# Design review: a minibinder for a Bacillaceae helix-turn-helix domain-containing protein

Target sequence: MAIRKYADVKTGEIVEFRIQTEQEKRYLERRQQIDTYKQKGKYFIACYPQELRKINHELTLIEAGAAMRLLGYLRWNKGGKLIDKDEPLALKDLAKILGKGTTATKAILKRLESFGLISKSREGRANAFFINPQFFQFGGKLGSGYFTKLYSVKSRNVVNELTLQEAGMLWKVIPYFHYENYYLCENPDESNPSVIRHMTREELAEHVGHNRDTVTKLMNTLKRKGTIMTTDTRGCKRYIINPDLMYRKDYEDDYTRSVRELFKQHEAIEAIH

Starting binder, 64 residues: MDKEVREFFEDFVEDHKENYPDITDAELAQDMLDFLLENMENGVSLEVIIEMFEEFLEFLKERQ

Modelled complex:
Amino acid sequence: MAIRKYADVKTGEIVEFRIQTEQEKRYLERRQQIDTYKQKGKYFIACYPQELRKINHELTLIEAGAAMRLLGYLRWNKGGKLIDKDEPLALKDLAKILGKGTTATKAILKRLESFGLISKSREGRANAFFINPQFFQFGGKLGSGYFTKLYSVKSRNVVNELTLQEAGMLWKVIPYFHYENYYLCENPDESNPSVIRHMTREELAEHVGHNRDTVTKLMNTLKRKGTIMTTDTRGCKRYIINPDLMYRKDYEDDYTRSVRELFKQHEAIEAIH
Amino acid sequence: MDKEVREFFEDFVEDHKENYPDITDAELAQDMLDFLLENMENGVSLEVIIEMFEEFLEFLKERQ
């Protein structure tokens, strides 16, 4: 910082001003960029529960699983465009990703497009595909509404080990992830603990629109793979989602650390058996 | 290049490769530029953004 002295033309008093040099300004601006990046934290996809609830019951598990797997091909701040290796993904690429033929893939994409979840645009000789930021946003200015963070690296690694039906089940629970306690709830934004409505197995099946036995089987698989846990409180089973996968707070607290420790213990037990 | 700037570039590349294992240098460059440009809303001048982006391009070149 430089100090310059000036005389006041009316009084003759010497006054001092602290003037930031151009070199100091450049240093501070460069430092600000670095500090902004360090504070950003982990990359996440913003998932919008209110929008997802509008279409959740209409999707098959395979269709939801396709959408869930395709989230792994979002690029940060690219408007929802599906990209791999600097190239927009074409239909053939999407078919390979989904493990389906091109006809089946086209049918799935047409269903997702009919709900506004995916769009397409002509780019040269082929279509490029976009996930609508209304539902899932990666980068850019986030909306003012509530959203759930889906950590991009962790979720892609988890989803790569899932079948489409299993990934579909994971997709369908996103809107019910509670803000503070990480349980699946009918009212996931409710802050008053006495009125939080934790979902039973039956209620979860009703909300996601699938057979109870199918939901139970898929949730047990997700449990075995460490994405969820169950607790049994007074004979009532409750589902907790791994906070390493989904999160809504801007900070970490002792509760979150305790839940992470429970997931580590759960993984150790599952590995033995 | 400043030690702190080099560490930032190394962290940026490592984080993006963790997120996208097959990411190319062209994609890294575009992602860095997009990040730097977003900070104009926070008062960072375009001149500083261009300078840091040019330094990042040189950083990528020396790693080849």

The site had two main parts. A target helix running through R26 to Y37 offered arginines, glutamines and nonpolar surface to all three binder helices. Target loops carrying Y43, R75, W76, K78 and D86 met the binder's first two helices and the loop between them, with target F138 and R156 nearby. All structures and binding changes here were predicted by computer, and none was measured in the lab.

Each variant was made from the best design so far, the incumbent, and compared with it. Swap positions always refer to the binder.

## 1. E to L at position 27

With E to L at position 27, predicted binding came out about equal to that of the starting design, which remained the incumbent. In helix 2, E27 had formed a salt bridge with target R75 and a hydrogen bond to the backbone of target D86, while lying near that residue's negative charge. Leucine may have removed attraction and repulsion together, but the variant could not be placed reliably.

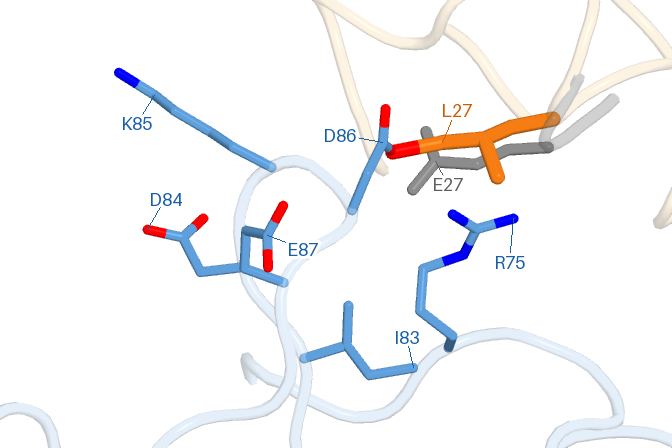
E to L at position 27 beside target R75, K85 and D86, with the old side chain gray, the new one orange and target residues blue. These views use one predicted model apiece and draw its polar contacts as dashes; a bond that most other predictions lack is treated as absent in the text.

## 2. F to A at position 12, V to L at position 44

When these two swaps were introduced, the modelled complex was weaker, and neither was kept. Binder F12, in helix 1, had rested against target Y37, and binder V44, in a loop, against target Q32 and Q33. The new pose was uncertain. Losing the aromatic ring, crowding the loop, or both could have been responsible.

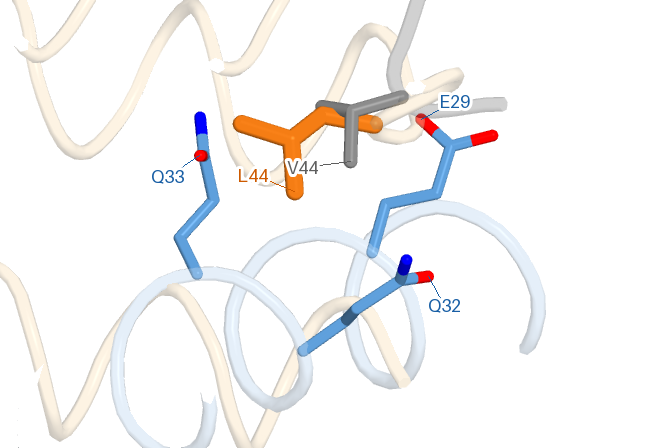
V to L at position 44, overlaid on the earlier pose, with target E29, Q32 and Q33.

## 3. E to Q at position 51

Upon swapping E to Q at position 51, the complex was predicted to form less readily, so the incumbent stayed. In helix 3, E51 had paired with target R26. Glutamine is similar in size but neutral, which suggests that the charge mattered, though no dependable pose emerged to show it.

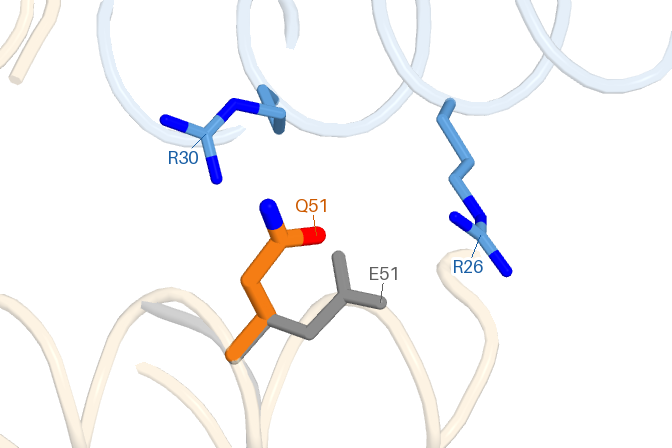
E to Q at position 51, overlaid on the earlier pose, with target R26 and R30.

## 4. V to K at position 48

Our model estimated that V to K at position 48 diminished binding, and valine was retained. From helix 3 it had nestled against target R26, E29 and R30. A long, positive side chain probably suited the two arginines poorly, but the variant's placement was unresolved.

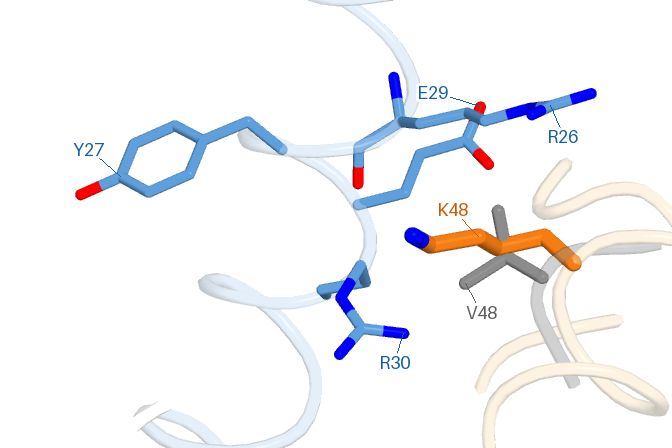
V to K at position 48, overlaid on the earlier pose, with target R26, E29 and R30.

## 5. T to S at position 24, L to Q at position 36

With these two swaps, predicted binding came out stronger, and the variant became the incumbent. In the binder's first loop, T24 had only grazed target D86, whereas S24 hydrogen bonded to it, including through the backbone. In helix 2, Q36 replaced leucine's packing against target Q33 with a hydrogen bond.

Binder E27 also gained a salt bridge with target K78, while binder N39 lost its hydrogen bond to target Q33 and binder M52 its packing there. Better polar pairing may explain the gain, but neither swap was tested alone.

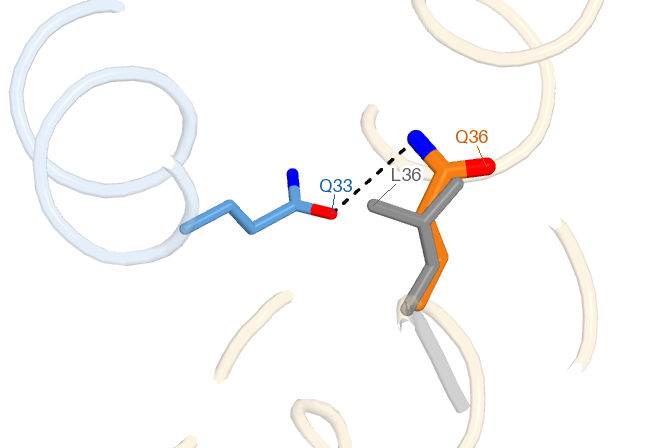
L to Q at position 36, with target Q33.

## 6. E to Y at position 27, Q to M at position 36

When this pair was introduced, the modelled complex was far weaker, and the incumbent stood. Binder E27 had made salt bridges with target R75 and K78, and binder Q36 a hydrogen bond with target Q33. Tyrosine lacks the charge and methionine the amide, so either loss could have contributed. No trustworthy pose was found.

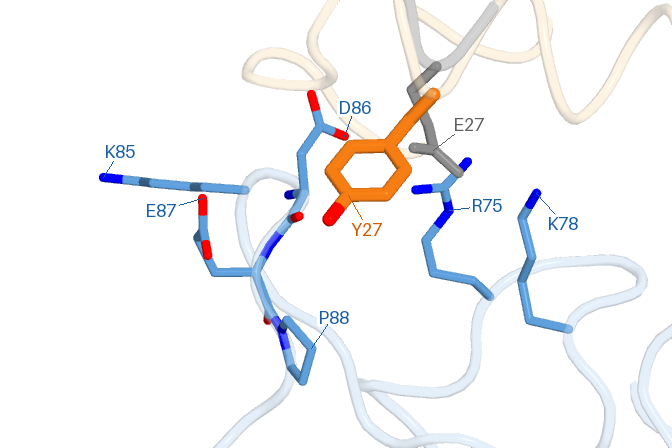
E to Y at position 27, overlaid on the earlier pose, with target R75, K78 and D86.

## 7. D to N at position 31

Upon swapping D to N at position 31, the complex was predicted to form more readily, and the swap was carried forward. In helix 2, D31 had formed salt bridges with target R75 and K78 and leaned on target W76. Asparagine kept the W76 contact and hydrogen bonded to K78.

Binder D34 gained a hydrogen bond to target N77, and binder E27 settled against K78. Binder S24 lost its backbone hydrogen bond to target D86, and binder F35 left W76. A neutral amide may have eased repulsion between the binder's neighbouring acids, but the contacts alone did not explain the gain.

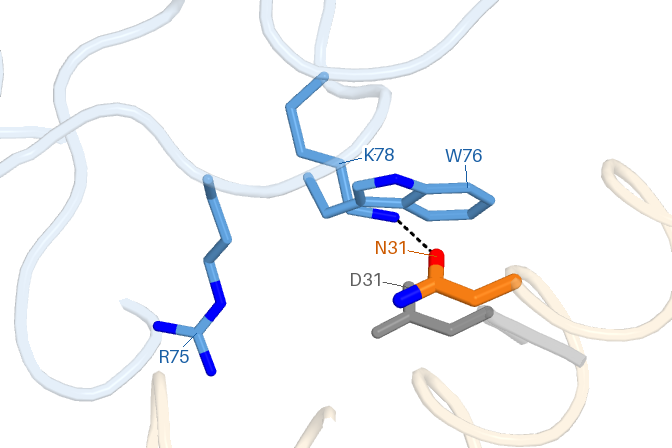
D to N at position 31, with target R75, W76 and K78.

## 8. Y to Q at position 20

Our model estimated that Y to Q at position 20 diminished binding, so it was dropped. This loop tyrosine had lain against target R75 and F138 and hydrogen bonded to the backbone of target L74. Glutamine touched and hydrogen bonded to R75 alone. Binder N19 picked up F138, but binder E27 lost its R75 salt bridge and binder N31 its bond to target K78. The ring probably helped organize this patch.

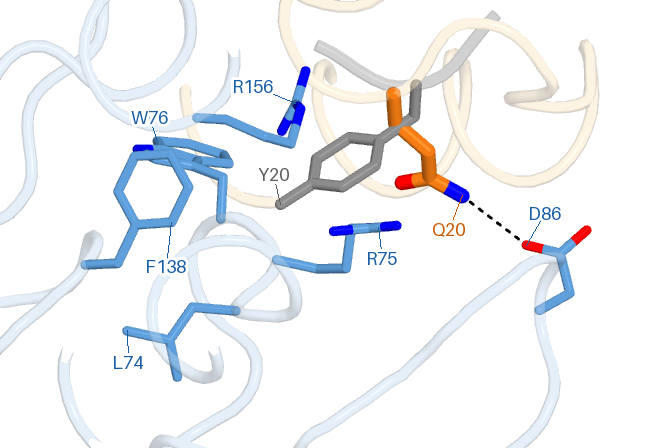
Y to Q at position 20, with target L74, R75 and F138.

## 9. V to M at position 5, V to K at position 48

With these two swaps, predicted binding came out far weaker, and both were discarded. The binder adopted a different pose. In helix 1, V5 had only brushed target R30 and I34, whereas M5 packed against target I34 and Y37. Binder K48 exchanged valine's contacts with target R26, E29 and R30 for a backbone hydrogen bond to Y37. Lysine had already been unfavorable alone, while methionine's share was unknown.

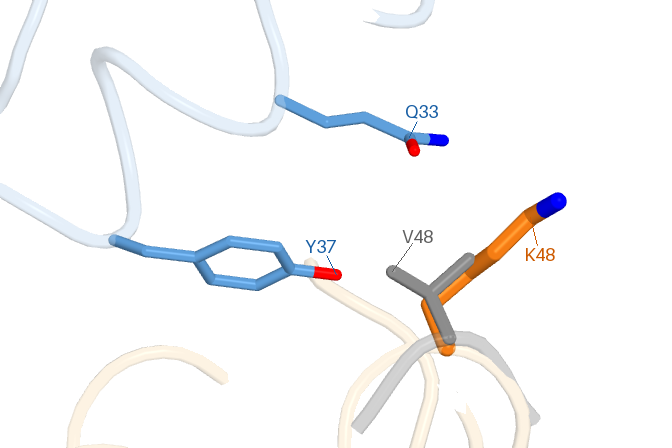
V to K at position 48, with the old binder overlaid on the new pose beside target Q33 and Y37.

## 10. Y to E at position 20

When Y to E at position 20 was introduced, the modelled complex was weaker, and tyrosine stayed. Glutamate formed a salt bridge with target R75 but sat near the like charge of target D86 and gave up target L74 and F138. Binder N19 again reached F138, while binder E27 lost its R75 bridge and its packing against target K78. Since neutral glutamine had also fallen short, losing tyrosine's contacts seemed a likelier cause than charge alone.

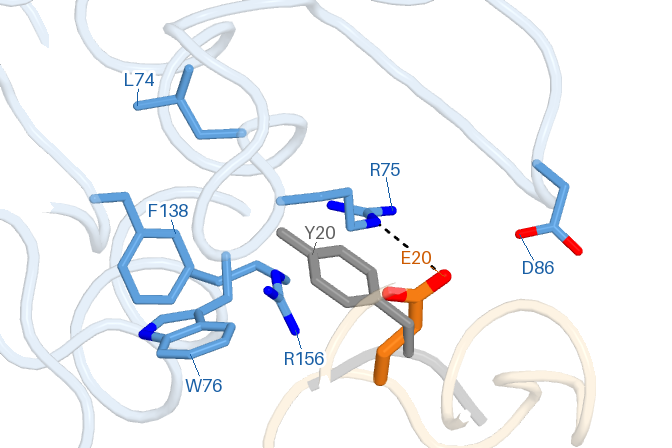
Y to E at position 20, with target L74, R75, D86 and F138.

## 11. D to S at position 15, N to F at position 31

Upon these two swaps, the complex was predicted to form far less readily, leaving the incumbent in place. Binder D15, in helix 1, had hydrogen bonded to target Y37, and binder N31 had engaged target W76 and K78. Serine may have been too short, or phenylalanine too bulky and nonpolar. The pose was too uncertain to say.

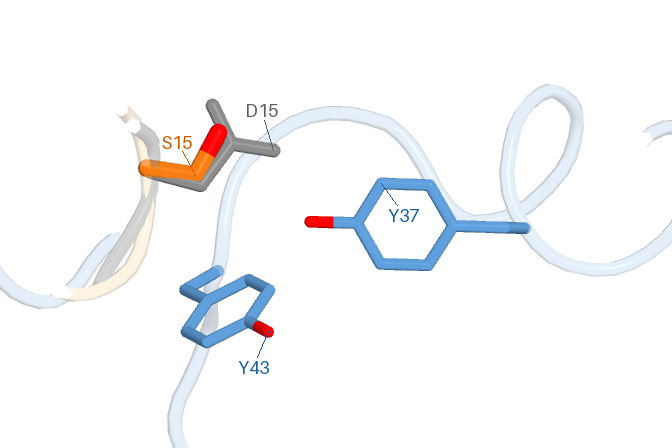
D to S at position 15, overlaid on the earlier pose, with target Y37 and Y43.

## 12. N to M at position 19

Our model estimated that N to M at position 19 greatly boosted binding, making this variant the incumbent. At the end of helix 1, methionine gave up asparagine's side-chain hydrogen bonds to target S152 and R156. It kept the backbone bond to R156 and the packing against target Y43, and added target F138. Binder M52 also regained target Q33. A flexible, nonpolar side chain apparently suited the two aromatic rings better than an amide did.

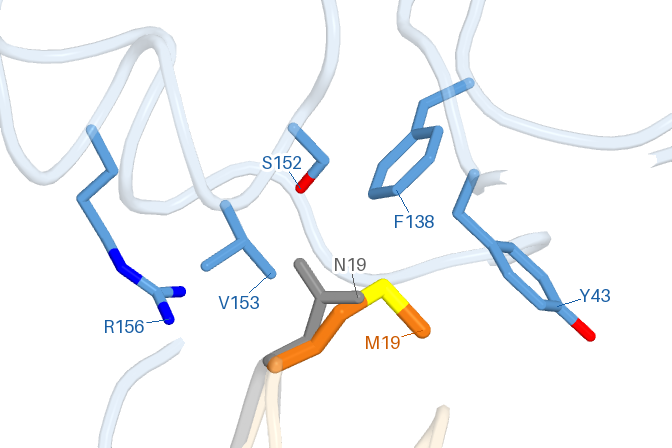
N to M at position 19, with target Y43, F138, S152 and R156.

## 13. E to K at position 55

With E to K at position 55, predicted binding came out far weaker, and glutamate was retained. In helix 3, E55 had formed a salt bridge with target R30, whereas lysine found no lasting partner. Binder D22 lost contact with target K85, and binder M52 with target Q33. Reversing the charge beside an arginine probably cost more than a new bridge from binder E47 to target R26 could repay.

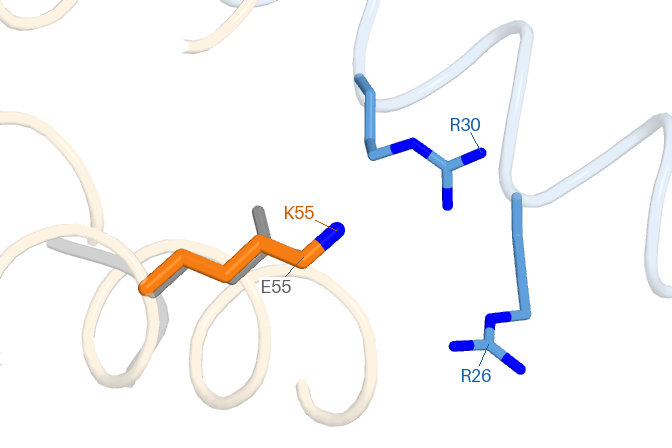
E to K at position 55, with target R26 and R30.

## 14. E to R at position 18, E to V at position 41

When this pair was introduced, the modelled complex was far weaker, and neither was adopted. Binder E18, in helix 1, had touched target V153, and binder E41, in helix 2, had formed a salt bridge with target K141. Removing two acids and adding an arginine plausibly suited this basic site poorly, but no settled pose emerged and the effects could not be separated.

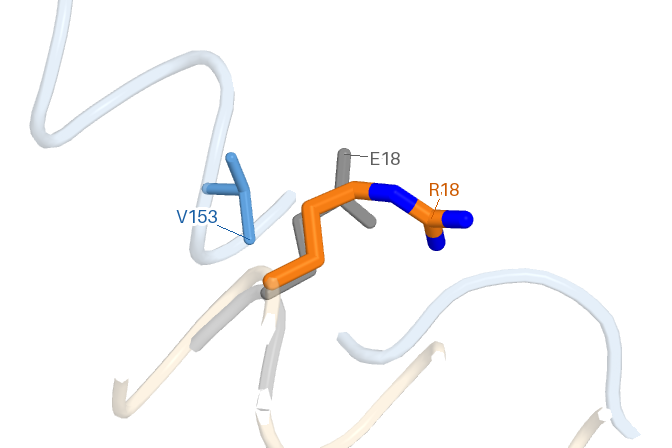
E to R at position 18, overlaid on the earlier pose, with target V153.

## 15. D to M at position 2, E to L at position 27

Upon these two swaps, the complex was predicted to form far less readily, and the incumbent held. Near the binder's N terminus, D2 had lacked a stable partner, and M2 only skimmed target R30. Binder L27 lost glutamate's bridge to target R75 and its packing against target K78. Binder F35 regained target W76, but binder H16, D22 and V48 lost their packing against target W76, K85 and R30, respectively.

Leucine alone had made little difference in the starting design, so the drop could reflect position 2, the changed background, or both.

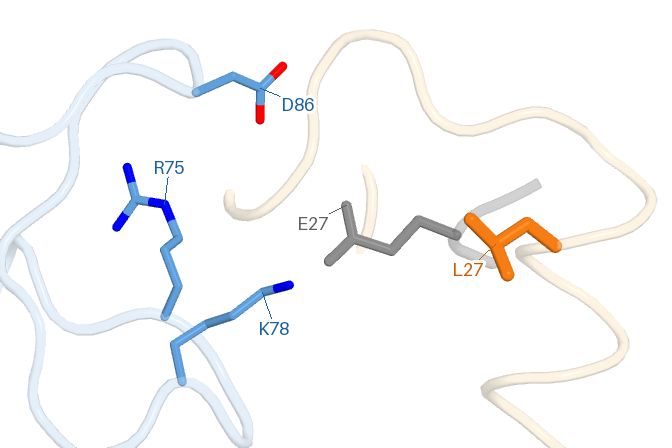
E to L at position 27, with target R75, K78 and D86.

## The resulting design

Variant 12 was the best overall, with a confidently modelled interface and far stronger predicted binding than the start. It carried M19, S24, N31 and Q36.

Final sequence: MDKEVREFFEDFVEDHKEMYPDISDAELAQNMLDFQLENMENGVSLEVIIEMFEEFLEFLKERQ

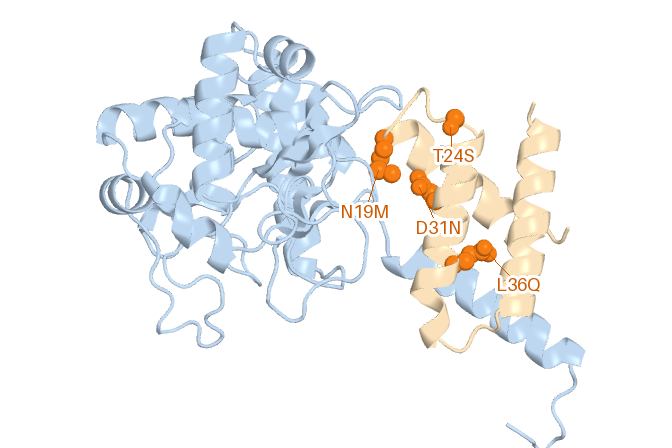
The final complex, with the target pale blue, the binder pale orange and side chains that differ from the start as orange spheres.

## What the predictions favored

Along the target helix, the predictions favored acids at binder positions 51 and 55, facing target R26 and R30, with a compact valine at 48. Binder F8, F12 and F35 packed around target Y37, and binder D15 hydrogen bonded to it, although none was tested alone.

At the target loops, they favored nonpolar methionine at binder position 19 against target Y43 and F138, tyrosine at 20 against target R75, and a neutral amide at 31 beside target W76. Polar S24 and Q36 in the binder were supported only as a pair. Binder E27 and E41 supplied salt bridges whose individual value remained uncertain.

The changes to avoid were lysine at 48 or 55, loss of charge at 51, and glutamine or glutamate at 20. Although the site was basic, the predictions favored acids only at particular positions, and preferred packing where the target presented its aromatic rings.